Q: How does a binder grip a helix whose greasy leucines and isoleucines lie among polar and charged side chains? The target here is the SlyX homolog from Gammaproteobacteria, and the binder is an 87-residue miniprotein.

Target: MNTSDLLNRIDELEIKSQFQEETIDQLNHALTHQQQDILLLKEQVRLLAKRLEDQRQNTDSGISNTIEKPPHY

Starting binder: NLSLAERFALLKELIEEIPSLAPPPPHVAEGEKEVYRYMDEVAEKDEKGELSEEEVIKAAIKGTQMAFDLLLEAIMETPELRKALLA

Structure prediction before any mutation:
């Protein structure tokens, strides 16, 4: 391998490294978006759990669709 | 900066909330095992230093997407939960 071949090889590796850095940045933006989605999904699961508990309390009394007082928070 | 294992632990906590509300059907429970197997395998590789930075981020994205798909399936395939969602 001559000096020209080695210099071309170095240039190729530098270009590849720059491309990899750009790819990592794009992936980090996608990961940040997913983290926001995780927080939203966690809240939706919490709301689902509350709906399920409310439904079980109504059927536990043996009277469906009877609401005599407001929900507690 | 969270490690891959730490990120997956947060997702596993969320996934485990569904069975605590109502038992899922067996095919959903099998899907949970597949997601956890993937998460454990890539987290172990990360701990051993076998993954590049790009590979770690790609694994985090993929594991997160698998968790989302599983959670949706778990809710829609668990009759009591689907009924609560639609009410």
């Amino acid at each position: 391998m001559n000096t020209s071949d080695l210099l071309n090889r170095i240039d190729e590796l530098e270009i590849k490294s720059q491309f990899q850095e750009e790819t990592i940045d794009q992936l980090n933006h996608a990961l940040t978006h997913q983290q926001q989605d995780i927080l939203l999904l966690k809240e939706q699961v919490r709301l689902l759990a509350k709906r399920l508990e409310d439904q079980r309390q109504n059927t536990d009394s043996g009277i469906s669709n009877t609401i005599e007082k407001p929900p507690h928070y | 900066n969270l490690s891959l294992a730490e990120r997956f632990a947060l997702l596993k906590e969320l996934i485990e909330e569904i069975p605590s509300l109502a038992p899922p059907p067996p095919h959903v429970a099998e899907g949970e095992k597949e997601v956890y197997r993937y998460m454990d395998e890539v987290a172990e590789k990360d701990e051993k230093g076998e993954l590049s930075e790009e590979e770690v981020i790609k694994a985090a994205i993929k594991g997160t997407q698998m968790a989302f798909d599983l959670l949706l399936e778990a809710i829609m395939e668990t009759p009591e939960l689907r009924k609560a969602l639609l009410a």

A: It has to cover nonpolar surface without stranding polar groups away from water. Every structure and outcome here is computed, and none comes from an assay. Each trial swaps binder residues in the working design, the best so far, and is compared with it.

Q: The first trial is F68I/I75G, in helix 3. F68 lies against the target's D37, I38 and L41, and I75 against its L48. Would this variant bind less well?

A: Yes, it is predicted to bind less well. No reliable pose emerges. Both swaps remove nonpolar bulk, and glycine may loosen the helix, but neither can be singled out.

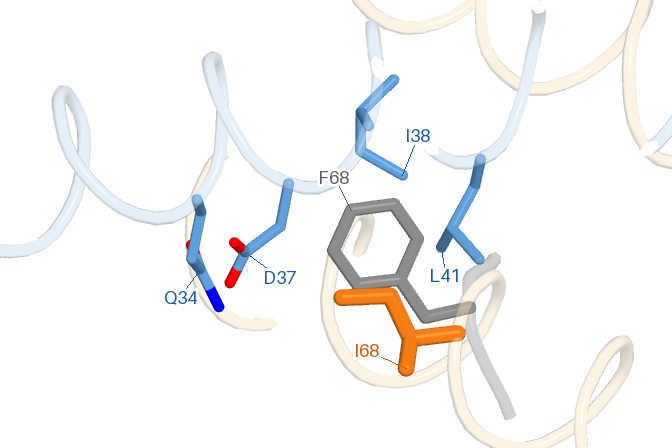
F68I near target Q34, D37, I38 and L41, with the old side chain gray, the new one orange and target residues blue. The close-ups each come from a single predicted structure, whose polar contacts are dashed; the text goes by what most predictions agree on, which may be fewer bonds.

Q: Judge I61D, in helix 3. I61 touches target L27, L31 and Q34, with a backbone hydrogen bond to Q34. Does binding drop?

A: Yes, predicted binding drops. The pose is uncertain, but a short, charged side chain probably sits poorly beside leucines.

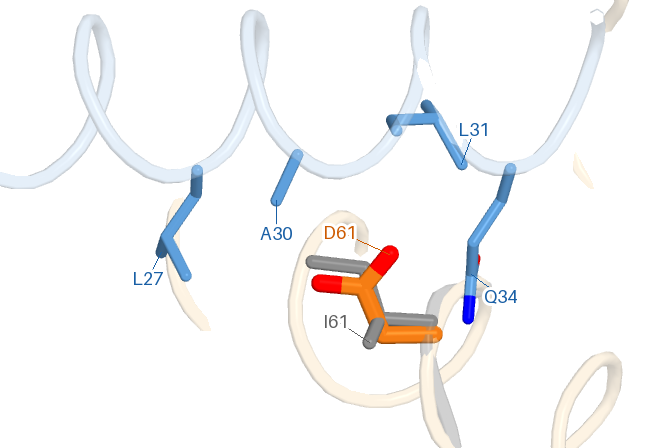
I61D laid onto the earlier pose, near target L27, A30, L31 and Q34.

Q: What's the verdict on E53D/T64V? In helix 3, E53 meets target I24, and T64 meets Q34 and I38.

A: Unfavorable: weaker predicted binding. Without a dependable pose, contacts cannot explain the loss or assign it to either swap.

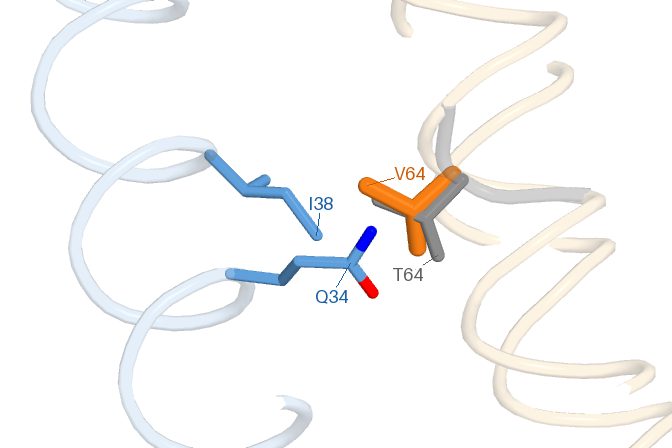
T64V laid onto the earlier pose, near target Q34 and I38.

Q: The binder's L2, in a loop, has no lasting target contact. Would L2Y bind less well?

A: No, it is predicted to bind better, and joins the working design. Y2 reaches target Q35, so the larger ring probably extends the interface.

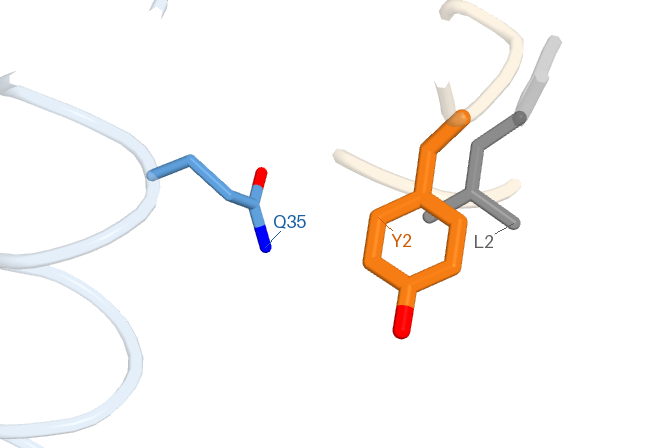
L2Y near target Q35, with the old binder laid onto the new pose.

Q: Judge I57M, in helix 3, where I57 rests on target L27 and L31. Does binding drop?

A: No, predicted binding climbs sharply, and the swap is kept. M57 holds both leucines and adds target I24 and N28. Its longer, unbranched chain likely follows surface that isoleucine cannot reach.

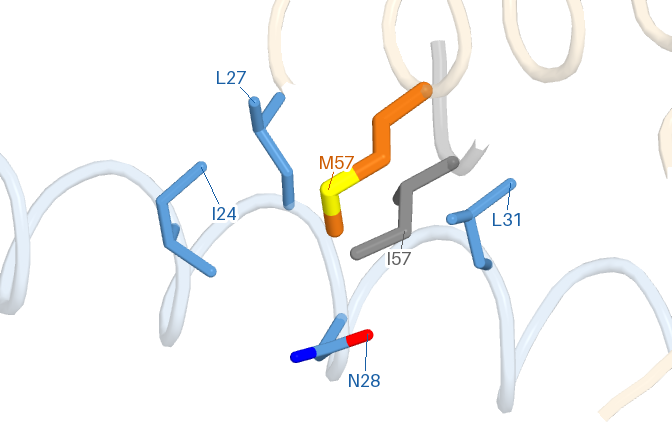
I57M beside target I24, L27, N28 and L31.

Q: What's the verdict on F68Y, which adds a hydroxyl to the ring covering target D37, I38 and L41?

A: Unfavorable: modelled binding weakens. Y68 keeps those partners and hydrogen-bonds to the backbone of target Q34. That bond may not repay the cost of stripping water from the hydroxyl.

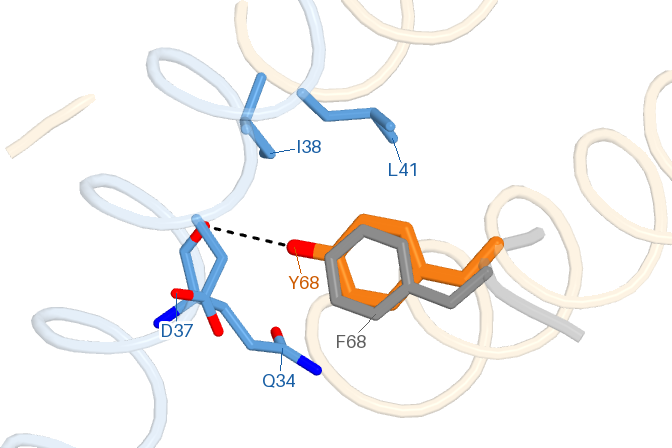
F68Y beside target Q34, D37, I38 and L41.

Q: E54, in helix 3, only grazes target T23, I24 and L27, while L85, in helix 4, has a backbone hydrogen bond to target R51. Would E54I/L85W bind less well?

A: No, it is expected to bind better, and both swaps carry forward. I54 settles against target I24; W85 keeps the bond and adds target Q44 and L48. Extra nonpolar packing at either end could explain the gain.

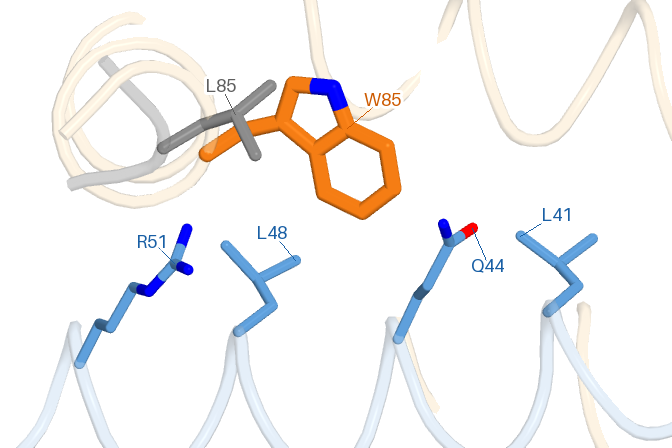
L85W near target L41, Q44, L48 and R51.

Q: Judge I61V. I61 now touches target L27, A30, L31 and Q34. Does binding drop?

A: No, predicted binding holds steady, and I61 stays. V61 retains L31, Q34 and the backbone bond, while binder L71 loses target L41. The missing contacts seem dispensable.

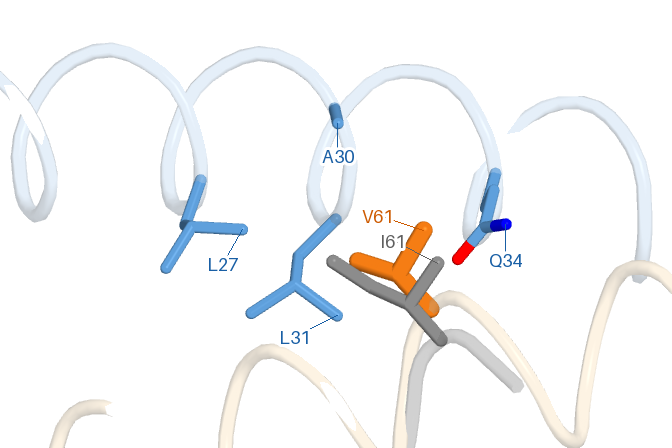
I61V beside target L27, A30, L31 and Q34.

Q: What's the verdict on E16D, at a helix 1 position with no stable target contact?

A: Indifferent: no real predicted change, so E16 stays. D16 has the same charge and no partner either. Binder L81 loses target L52, apparently at little cost.

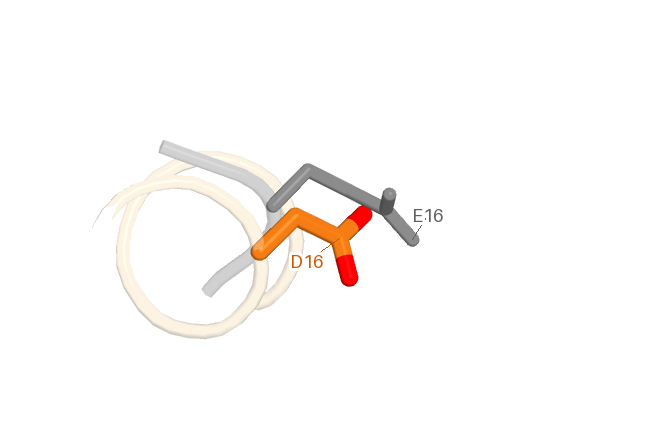
E16D, with no target residue close enough to draw.

Q: Would I61R bind less well, given that I61 sits against target L27, A30, L31 and Q34?

A: No, about as well in the model, and it is not adopted. R61 keeps L27, Q34 and the backbone bond. Unlike aspartate, arginine may pack with its long stem while holding its charge toward water.

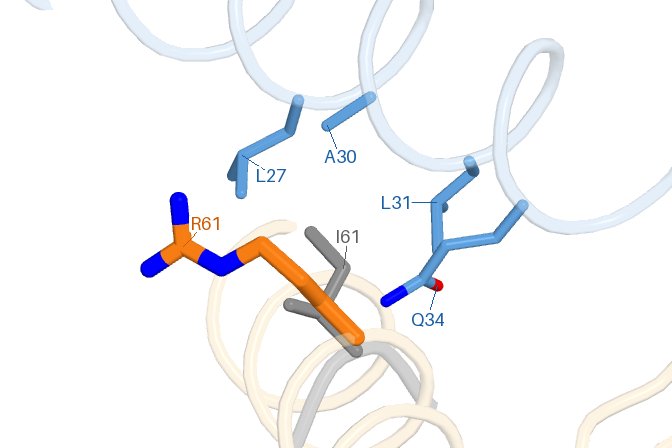
I61R beside target L27, A30, L31 and Q34.

Q: Judge E17Y/L21Y, in helix 1. E17 touches target V45; L21 touches A49 and has a backbone hydrogen bond to R56. Does binding drop?

A: Yes, computed binding drops. Y17 meets target V45 and A49, and Y21 meets A49 and L52, but the bond to R56 disappears. That loss or the added bulk may matter, though neither swap is isolated.

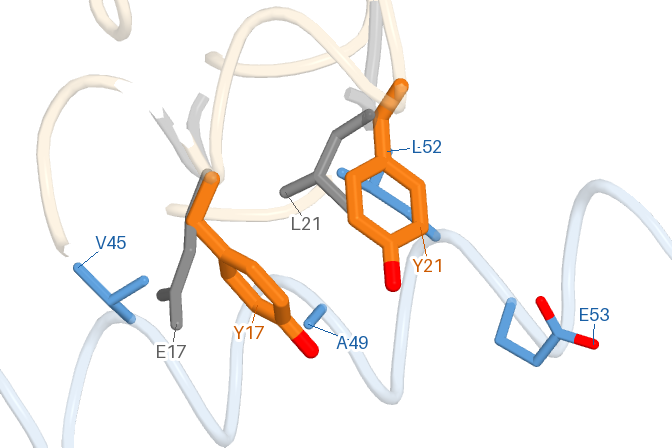
E17Y/L21Y near target V45, A49, L52 and E53, with the old binder laid onto the new pose.

Q: What's the verdict on L14D, in helix 1, where L14 leans on target K42?

A: Strongly unfavorable: much weaker predicted binding. D14 keeps that contact and forms a salt bridge with K42, and binder L81 gains target L48. However, binder Y2 loses target Q35, and binder R7 loses its hydrogen bonds to target L31 and Q34. A charge here probably disturbs how helix 1 sits.

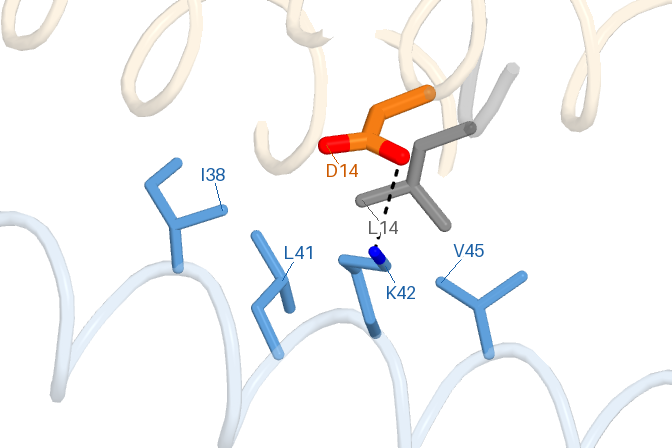
L14D near target I38, L41, K42 and V45.

Q: M57 spans target I24, L27, N28 and L31. Would reverting it, M57I, weaken binding?

A: Yes, the prediction is weaker. I57 reaches only L27, which supports the case for methionine's reach. Elsewhere, binder R7 gains packing against target L31, while binder I18 and A87 lose target V45 and R51, respectively.

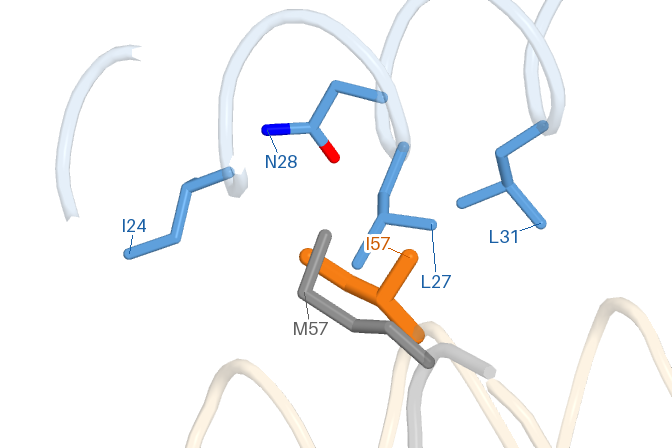
M57I beside target I24, L27, N28 and L31.

Q: Judge I18M, in helix 1, where I18 contacts target V45. Does binding drop?

A: No, it holds steady in the model, and I18 stays. M18 still contacts V45, while binder L81 loses target L52. Here the extra length seems to find nothing new.

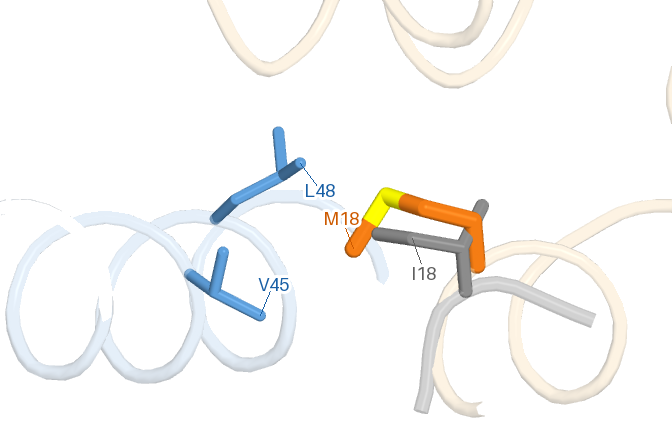
I18M near target V45 and L48.

Q: What's the verdict on I54V, which trims the side chain against target I24?

A: Indifferent: predicted binding is about the same, and I54 stays. V54 still reaches I24, so the extra carbon appears unnecessary.

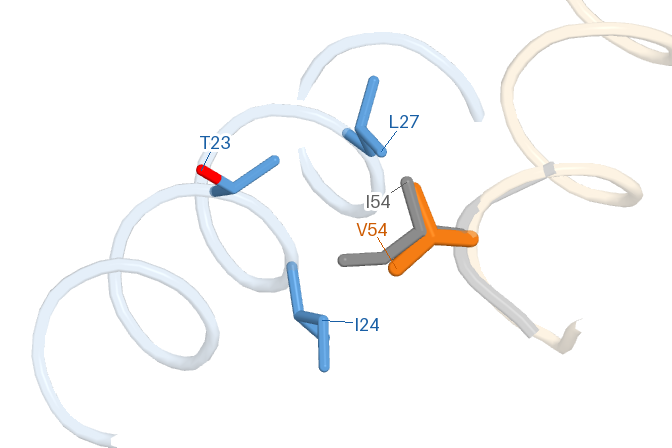
I54V near target T23, I24 and L27.

Q: Would L14Y, replacing the leucine against target K42, bind less well?

A: Yes, far less well by prediction. Y14 touches target I38 and K42, and binder L72 and L81 gain target L41 and L48. Yet Y2's contact and R7's hydrogen bonds vanish, as with aspartate. Both results suggest that leucine's size and nonpolar character help seat this helix.

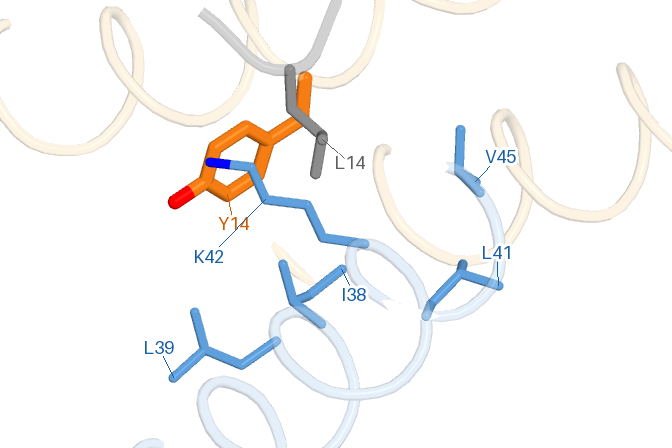
L14Y near target I38, L39, L41, K42 and V45.

Q: Judge F68I alone, removing the ring against target D37, I38 and L41. Does binding drop?

A: No, predicted binding holds steady, and F68 stays. I68 touches only L41, so being nonpolar may matter more than being aromatic. This casts suspicion on I75G in the first trial, although the working design has changed since then.

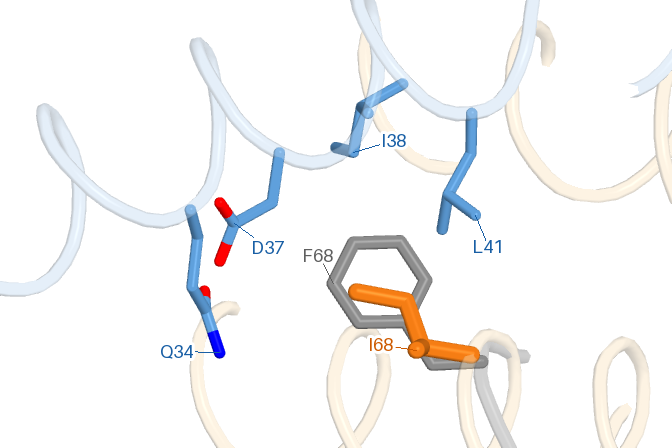
F68I beside target Q34, D37, I38 and L41.

Q: What's the verdict on R7N? R7, in helix 1, hydrogen-bonds to target Q34 and the backbone of L31, and lies along I38.

A: Unfavorable: weaker computed binding. N7 makes no lasting contact, probably because asparagine is too short to bridge the gap.

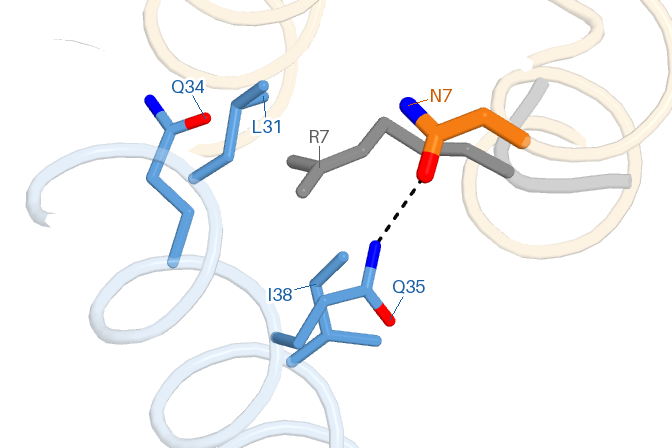
R7N near target L31, Q34, Q35 and I38.

Q: Which design comes out best overall?

A: The one carrying L2Y/E54I/I57M/L85W. It is predicted to bind far better than the start, and its interface is modelled with confidence.

Final binder: NYSLAERFALLKELIEEIPSLAPPPPHVAEGEKEVYRYMDEVAEKDEKGELSEIEVMKAAIKGTQMAFDLLLEAIMETPELRKAWLA

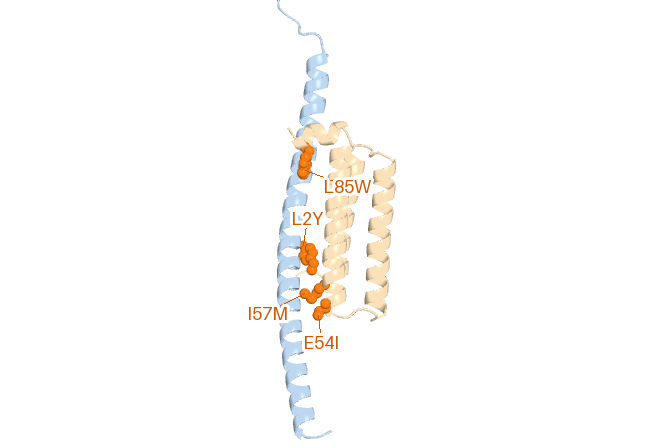
The final complex, with the target pale blue, the binder pale orange and side chains that differ from the start as orange spheres.

Q: What does this target want from a binder?

A: The predictions favor nonpolar cover along the target helix from I24 to L52. On the binder, that means flexible methionine at 57, leucine at 14, and phenylalanine or isoleucine at 68. A branched nonpolar residue at 54 and tryptophan at 85 are favored as a pair, while position 61 accepts isoleucine, valine or arginine. Beside the target's Q34 and Q35, the predictions favor a long hydrogen-bond donor at binder position 7 and tyrosine at 2.

They disfavor aspartate at 14 or 61, tyrosine at 14 or 68, the pairs E17Y/L21Y and E53D/T64V, and possibly glycine at 75. A new salt bridge or hydrogen bond can accompany weaker predicted binding, so weigh each against what the rest of the interface gives up.